# Shaping a minibinder against HlyU

A tryptophan sits among leucines and a phenylalanine in the N-terminal helix of the target, the transcriptional activator HlyU from Gammaproteobacteria. That greasy helix, together with nearby strands and loops, forms the site for a three-helix minibinder of 66 residues. Every structure and outcome here is a computed prediction, not an assay result.

Target sequence: MLGKWFKSLLGGSSSDDGSASGQGGPADTAATIEYQGFSIEAAPIPEGGQFRTAGFISGDNDGESKRIQFIRADTTGDRDSAIEHSLAKGKQIVDEQGKALLKRDYL

Starting binder: SIEEELEDAFVQVEYVAKKKGISDKKFERVIKKVAKKAKSKEEAIKLLREIRREIHNNGDIFDFEQ

Backbone model:
């Protein structure tokens, strides 16, 4: 839960009602693409009737398989749009970071 | 934008805190300390990323000043 004083630092407000969370069932990954040698999974997070842009990027780091989650603040009200946004964000992360992304603990 | 980066950093901390079982009260206390200590949005982002790393690596928040 985010306090109102911290939101004033951000210049906005947010809903903290999580009563609608989990309505999408148990499926973690809604779509997967291959991009520049990485596997990008769209796995938007249901929150309060919306879907947060999120997913995973997987690749090989010195013979070890790595799968790293990315999460963004953006939400959409449509599951299909959230999938598209999550895949697009994953491609952007790969474009910006390349193979070095596999050595990070956050994306 | 800096505002987007701040929001991204915050939601990442919130997510890992919930995943690792950090209580809402502890999370709120830590976030209040960030808001009081940070002199800029850039500093707030840096602090949030350090806290996220601490939760990710250790499963808990020890005072964010070591």
């Amino acid at each position: 839960m985010l306090g109102k004083w911290f939101k004033s630092l951000l210049g906005g407000s947010s809903s903290d009602d999580g009563s609608a969370s989990g309505q999408g069932g148990p499926a973690d990954t809604a779509a997967t693409i291959e991009y520049q040698g990485f596997s990008i999974e769209a796995a938007p997070i249901p929150e309060g009737g919306q879907f947060r842009t999120a997913g995973f990027i997987s690749g090989d780091n010195d013979g070890e398989s790595k799968r790293i989650q990315f999460i963004r603040a953006d939400t959409t009200g449509d599951r299909d749009s959230a999938i598209e946004h999550s895949l697009a964000k994953g491609k952007q992360i790969v474009d910006e970071q390349g193979k070095a992304l596999l050595k990070r603990d956050y994306l | 934008s800096i505002e987007e980066e701040l929001e991204d950093a915050f939601v990442q901390v919130e997510y890992v805190a919930k995943k690792k079982g950090i209580s809402d009260k502890k999370f709120e206390r830590v976030i209040k300390k960030v808001a009081k200590k940070a002199k800029s949005k850039e500093e707030a982002i840096k602090l949030l990323r350090e806290i996220r790393r601490e939760i990710h690596n250790n499963g808990d928040i020890f005072d964010f000043e070591q």

Each trial alters the parent sequence, meaning the best binder so far, and is judged against it. Residues belong to the binder unless marked as the target's. Substitutions come in groups, so explanations are inferences.

## Helix 1 and the target's strands and loops

Is E7V/D8L/F10L/E28Y bad news for binding? Yes, predicted binding suffers badly. In the parent sequence, D8 forms a salt bridge with target R72 and a hydrogen bond to the target A73 backbone, while F10 rests against target L2 and F6. Leucine cannot replace those polar bonds, though the variant has no reliable pose in which to check this.

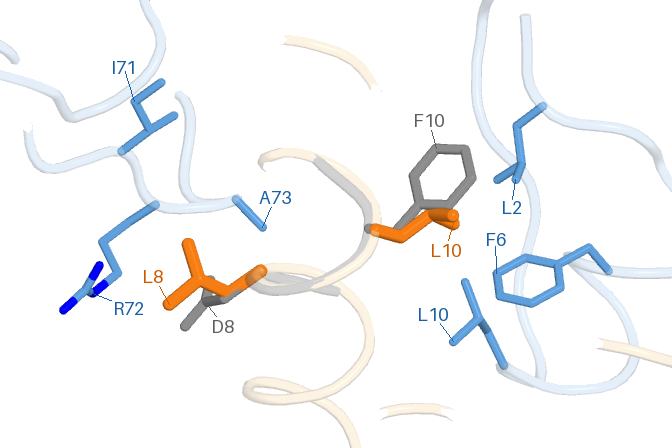
F10L and D8L are laid onto the earlier pose near target L2, F6, R72 and A73, with old side chains gray, new ones orange and target residues blue. Throughout, dashed lines are the polar contacts of just the one model drawn; only those that persist from model to model count as bonds in the text.

Tighter or looser binding after V11W/Q12F/Y15V/R53K? Far looser, by prediction, with no dependable pose. V11 originally sits against target R52 and A73, Q12 bonds to the target I71 backbone, and Y15 covers target I45, Q69 and I71. Tryptophan may crowd the first spot, while valine may leave the last underfilled.

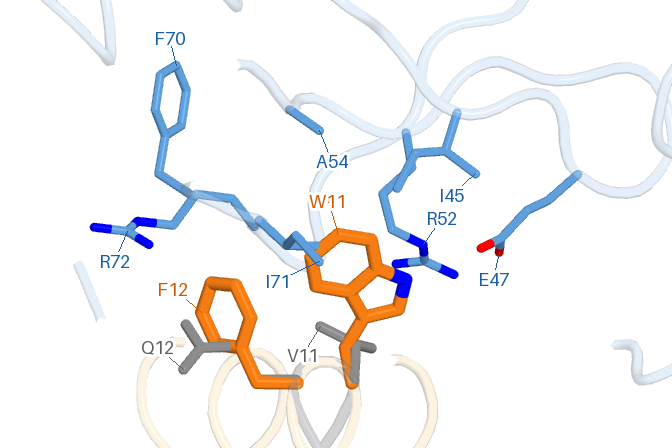
V11W and Q12F are laid onto the earlier pose near target I45, R52, I71 and R72.

Can I order Q12L/Y15R/V34F/H56Y without worrying about losing binding? No, binding likely drops steeply, and the model cannot place this variant with confidence. Q12 again gives up its hydrogen-bonding amide, and Y15 its ring beside the target's isoleucines, which may be the shared problem.

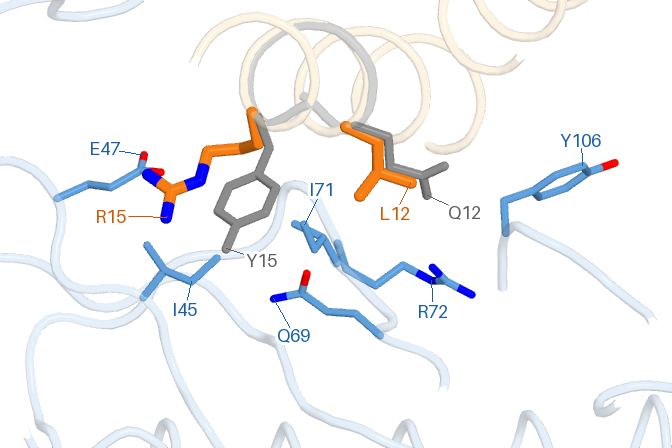
Y15R and Q12L are laid onto the earlier pose near target I45, Q69 and I71.

## Around the target's N-terminal helix

Does E7A/D24K spell trouble? No, predicted binding rises, and both substitutions enter the parent sequence. On helix 1, E7 only grazes target A73, whereas A7 nestles against target W5, a ring that plausibly prefers an uncharged neighbor. On helix 2, K24 reaches target S13 and S14, which D24 does not. The pose also shifts, bringing L6 onto target W5, and E28 and I31 onto target L10.

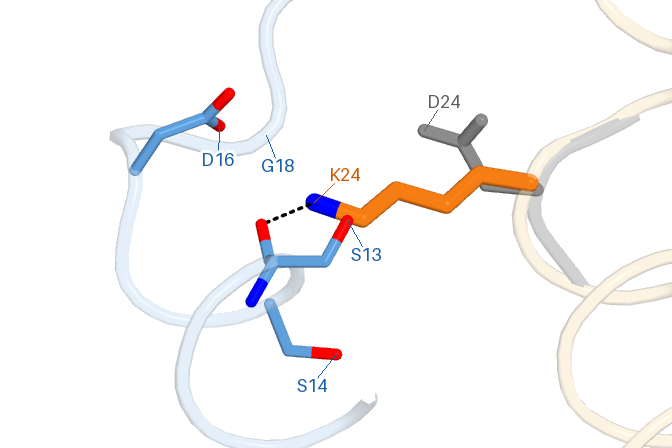
D24K is shown near target S13 and S14, with the old binder laid onto the new pose.

Is binding tighter or looser with E3R/K41R/L48E/R49K? Much looser, the model predicts, and it finds no trustworthy pose. In the parent sequence, helix 3 sets K41 against target L2 and L48 against target F6. Putting glutamate beside that phenylalanine is a likely liability, since burying a charge is costly.

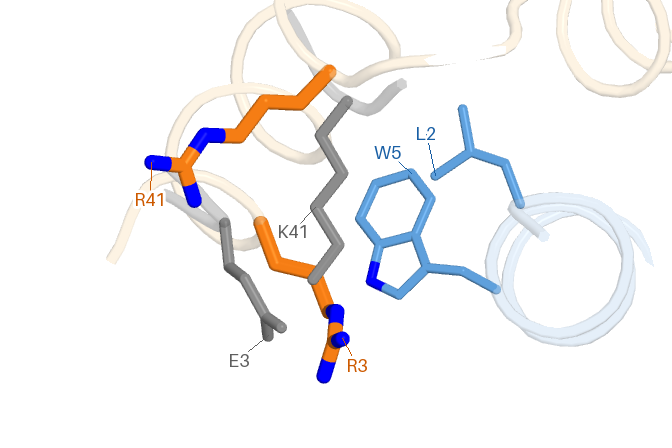
E3R and K41R are laid onto the earlier pose near target L2 and W5.

Is S40T/K41F/H56R/E65L a safe order? Yes, binding should improve, and this becomes the parent sequence. F41 keeps the contact with target L2 but offers a fully nonpolar side chain, and R56 adds a hydrogen bond to the target D105 backbone. T40 still only brushes target L2, and L65 makes no lasting contact. The gain comes despite K24 losing its hold on target S13 and S14, and R52 its salt bridge to target D105.

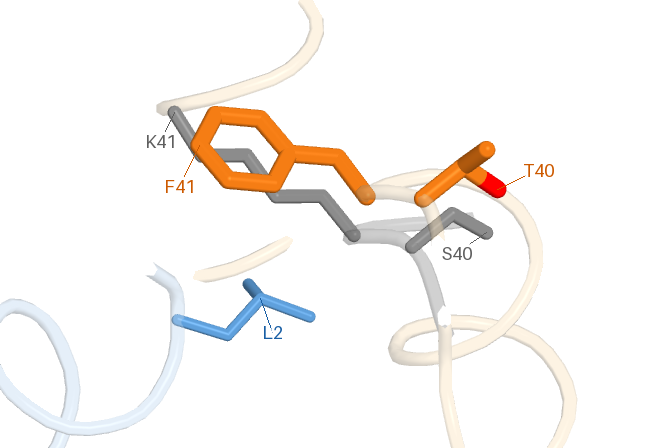
K41F and S40T are shown beside target L2.

## Between target W5 and the C-terminal loop

Is A7K/V16L/R49K/R52W bad news? Yes, predicted binding suffers. K7 still meets target W5, and W52 lies against target D105 and Y106. However, both R52's and R56's bonds to the target D105 backbone disappear, and K49 sits near the like charge of target R104. Repulsion there may contribute.

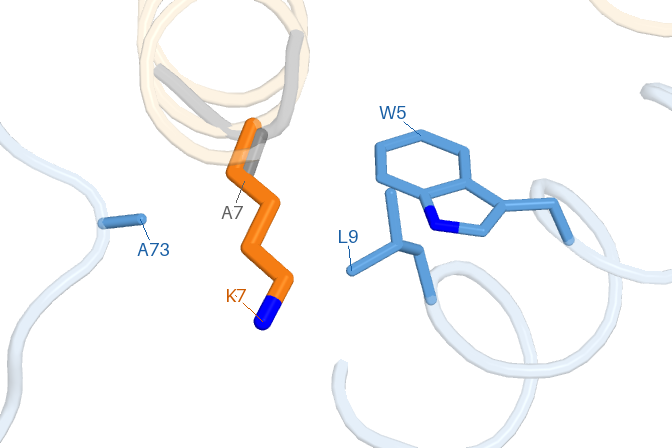
A7K is shown near target W5, L9 and A73.

Tighter or looser after A9R/R53Y? Far looser in the model. Unlike A9, R9 reaches target Y106, but it also approaches positively charged target R104. On helix 3, Y53 forfeits R53's salt bridge to target D105 and touches nothing steadily. R52 regains a bridge to that aspartate, apparently too little to compensate as the backbone bonds there vanish.

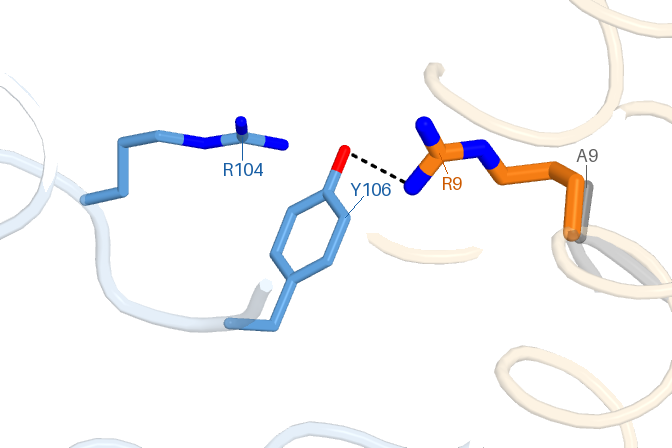
A9R is shown near target R104 and Y106.

Can I order A7G/I31L/F41K/L48I without worry? No, expect a large drop in binding. G7 loses alanine's contact with target W5, and glycine tends to destabilize helices. K41 no longer holds target L2. L31 trades target L10 for target W5, while both it and I48 stay against target F6. A thinner nonpolar interface may explain the loss.

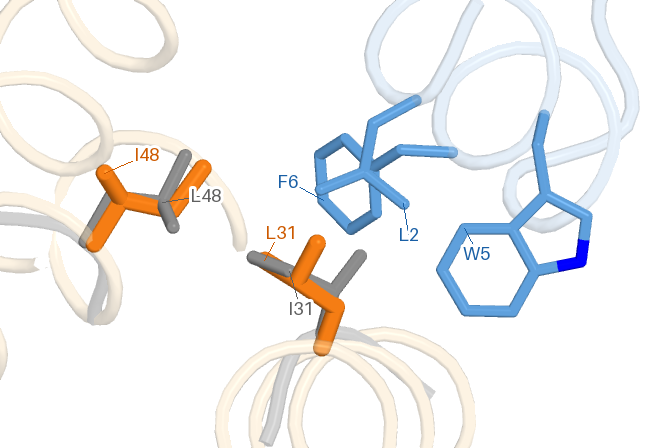
I31L and L48I are shown near target L2, W5 and F6, with the old binder laid onto the new pose.

Does A9R/R49V/R52W hurt? No, predicted binding rises, and all three are carried forward. V49 keeps the contact with target Y106, and W52 spreads over target D105 and Y106. R9 now bonds to the target L107 backbone, although it lies near the like charge of target R72, and Q12 and R56 lose their backbone bonds. A9R and R52W each appear in an earlier setback, so context seems to matter: here R53 is retained and position 49 is uncharged.

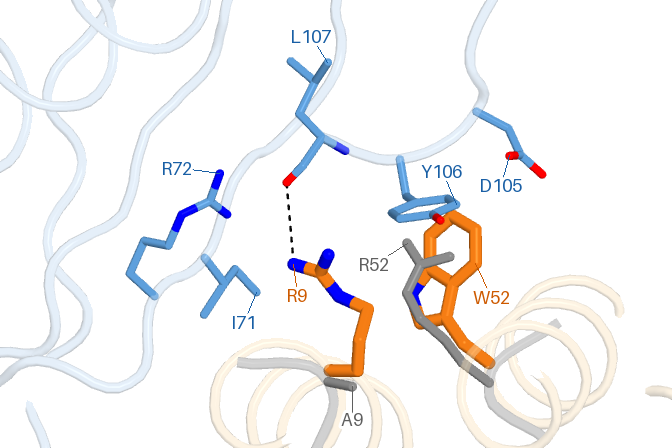
R52W and A9R are shown near target R72, D105, Y106 and L107.

## Along helix 1 and its neighbors

Tighter or looser with D8S/F27H/I31L? Much looser, according to the prediction. S8 keeps the bond to the target A73 backbone but cannot form a salt bridge with target R72. On helix 2, H27 loses phenylalanine's contact with target L10, and L31 moves from target F6 to target L10. Both the polar and the greasy parts of the interface appear weakened.

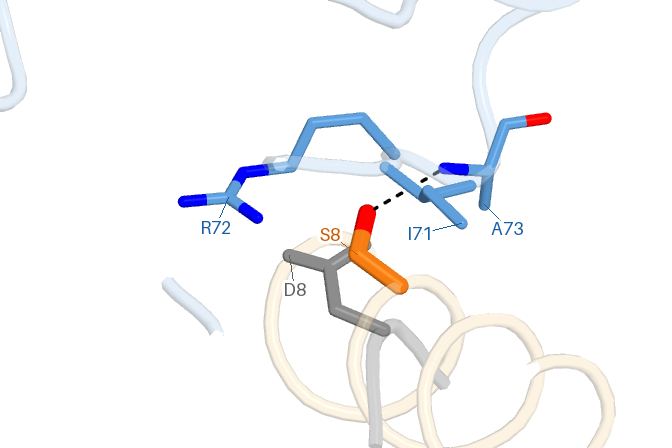
D8S is shown near target I71, R72 and A73.

Can I order E3R/F10I/V11A/K18R and keep binding? Yes, binding should improve, making this the parent sequence. R3 lies along target W5, which E3 hardly reaches, and arginine suits an aromatic face. Its presence in an earlier setback may reflect its companions there. R18, unlike K18, bonds to the backbone of target G24 and G25. The smaller I10 and A11 keep only target L9 and R52, respectively, perhaps letting E14 settle into its new salt bridge with target R52.

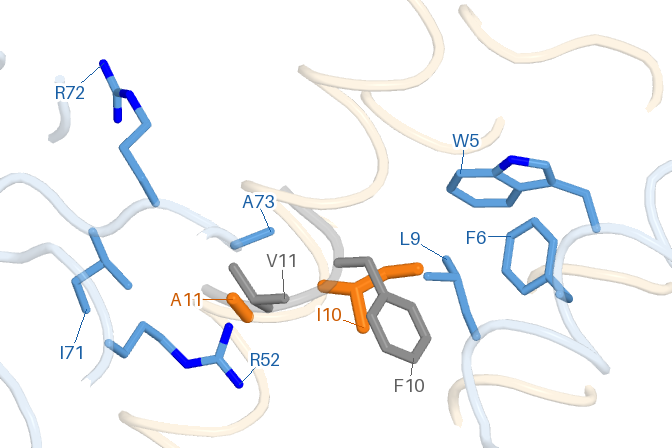
V11A and F10I are shown near target F6, L9, R52 and A73.

Is R3T/V34D bad news for binding? Yes, the predicted loss is large. T3 falls short of target W5, and D34 gives up valine's contact with target F6, a poor neighbor for a carboxylate. The pose shifts, breaking E14's salt bridge and R18's bond to target G24.

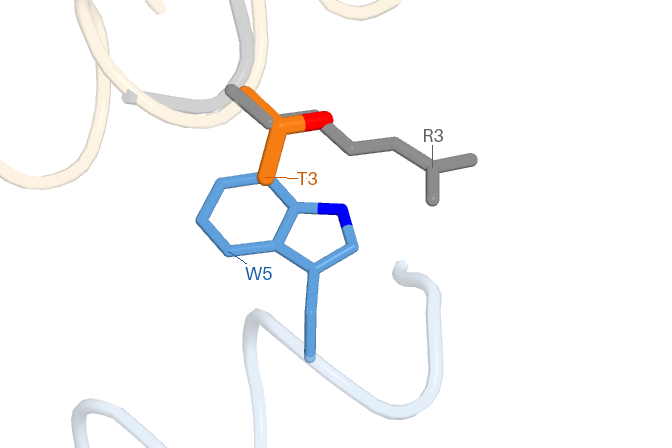
R3T is shown beside target W5.

Tighter or looser after D8L/F41V? Far looser, as modelled. L8 touches target R52, R72 and A73 but makes neither of aspartate's polar bonds. V41 seems too short for target L2 and W5, both of which F41 reaches. In the shifted pose, Y15 and K19 find target D28, but E14 loses its bridge to target R52.

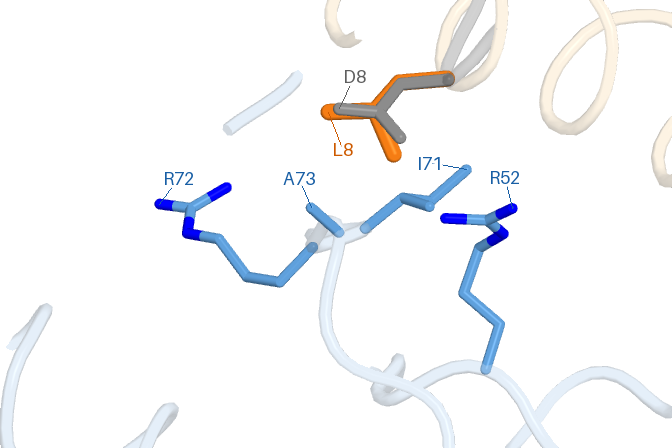
D8L is shown near target R52, R72 and A73, with the old binder laid onto the new pose.

## Target F6 and the D105 edge

Can I safely order R3K/L6F/K32R/R53L? No, binding likely drops. K3 stays against target W5, and F6 adds target L9 to leucine's contacts with target W5 and F6. However, R32 slips away from target L10, and L53 cannot form a salt bridge with target D105. That missing charge pair is a plausible cause.

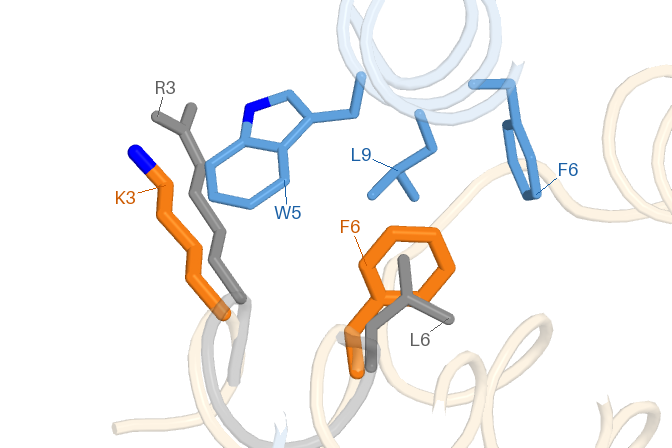
L6F and R3K are shown near target W5, F6 and L9.

Does L6P/A35E/A38L/W52Y mean trouble? Yes, predicted binding falls sharply. P6 loses target F6 and probably distorts helix 1. E35 bonds to the target G3 backbone but puts a charge against target L2 and F6, where alanine is neutral. Y52 keeps target Y106 but loses target D105, and L38 merely skims target L2. E14's salt bridge and R18's backbone bonds also go.

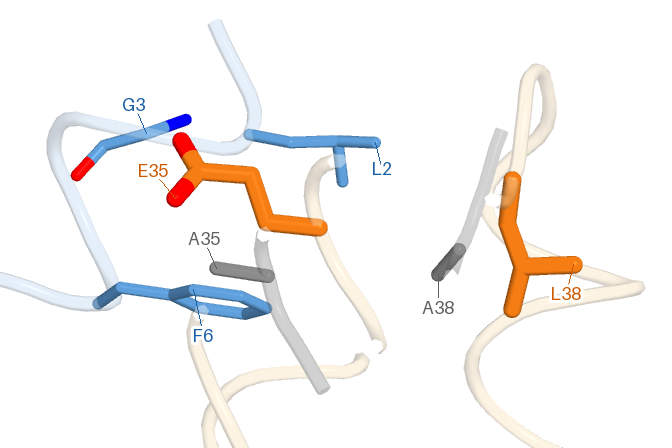
A35E and A38L are shown near target L2, G3 and F6.

Tighter or looser with R9S/E14T/A35N/R53H? Much looser, by prediction. S9 bonds to target Y106 instead of the target L107 backbone, and N35 gains a bond to the target L2 backbone. These apparently cannot offset the salt bridges that T14 and H53 surrender, to target R52 and D105, or R18's lost backbone bonds.

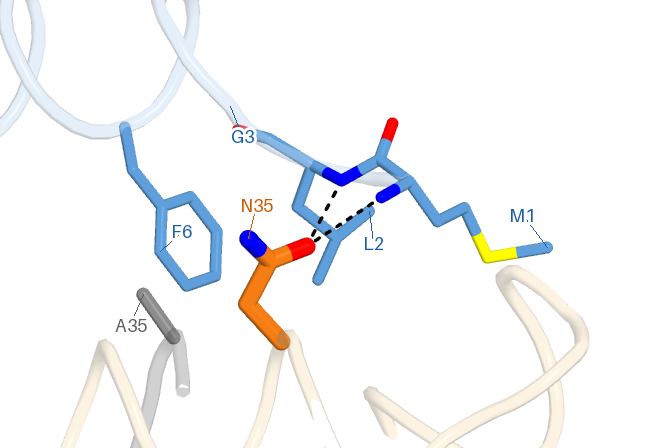
A35N is shown near target M1, L2, G3 and F6.

## What HlyU wants from a binder

The best design is the parent sequence formed by E3R/F10I/V11A/K18R, on top of E7A/D24K, S40T/K41F/H56R/E65L and A9R/R49V/R52W. It is predicted to bind far better than the starting binder, with a confidently modelled interface.

Final binder: SIREELADRIAQVEYVARKKGISKKKFERVIKKVAKKAKTFEEAIKLLVEIWREIRNNGDIFDFLQ

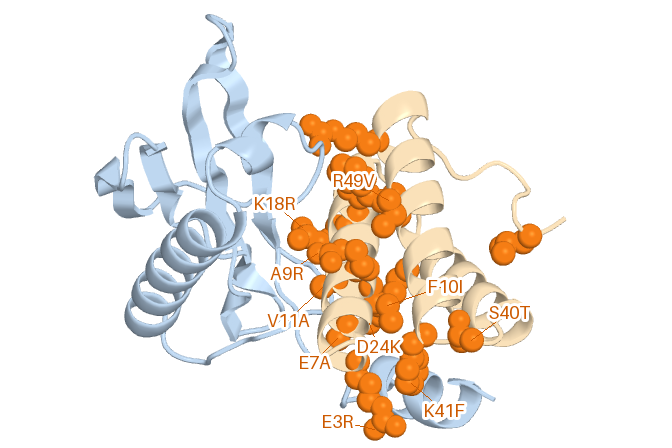
The final complex shows the target in pale blue and the binder in pale orange, with side chains that differ from the start as orange spheres.

The predictions favor a largely nonpolar cradle for the target's N-terminal helix: L6, A7, I10, I31, V34, A35 and a large aromatic F41, with R3 alongside target W5. They also favor Y15 over the target's strand isoleucines, and V49 and W52 against target Y106.

The preferred polar anchors are acids at 8 and 14, pairing with target R72 and R52, and arginine at 53, pairing with target D105. Arginines at 9 and 18 reach exposed target backbone.

Although no substitution is tested alone, the predictions argue against removing those salt bridges, placing acids beside target F6, bringing positive charge near target R104, shrinking F41, or putting proline or glycine into helix 1.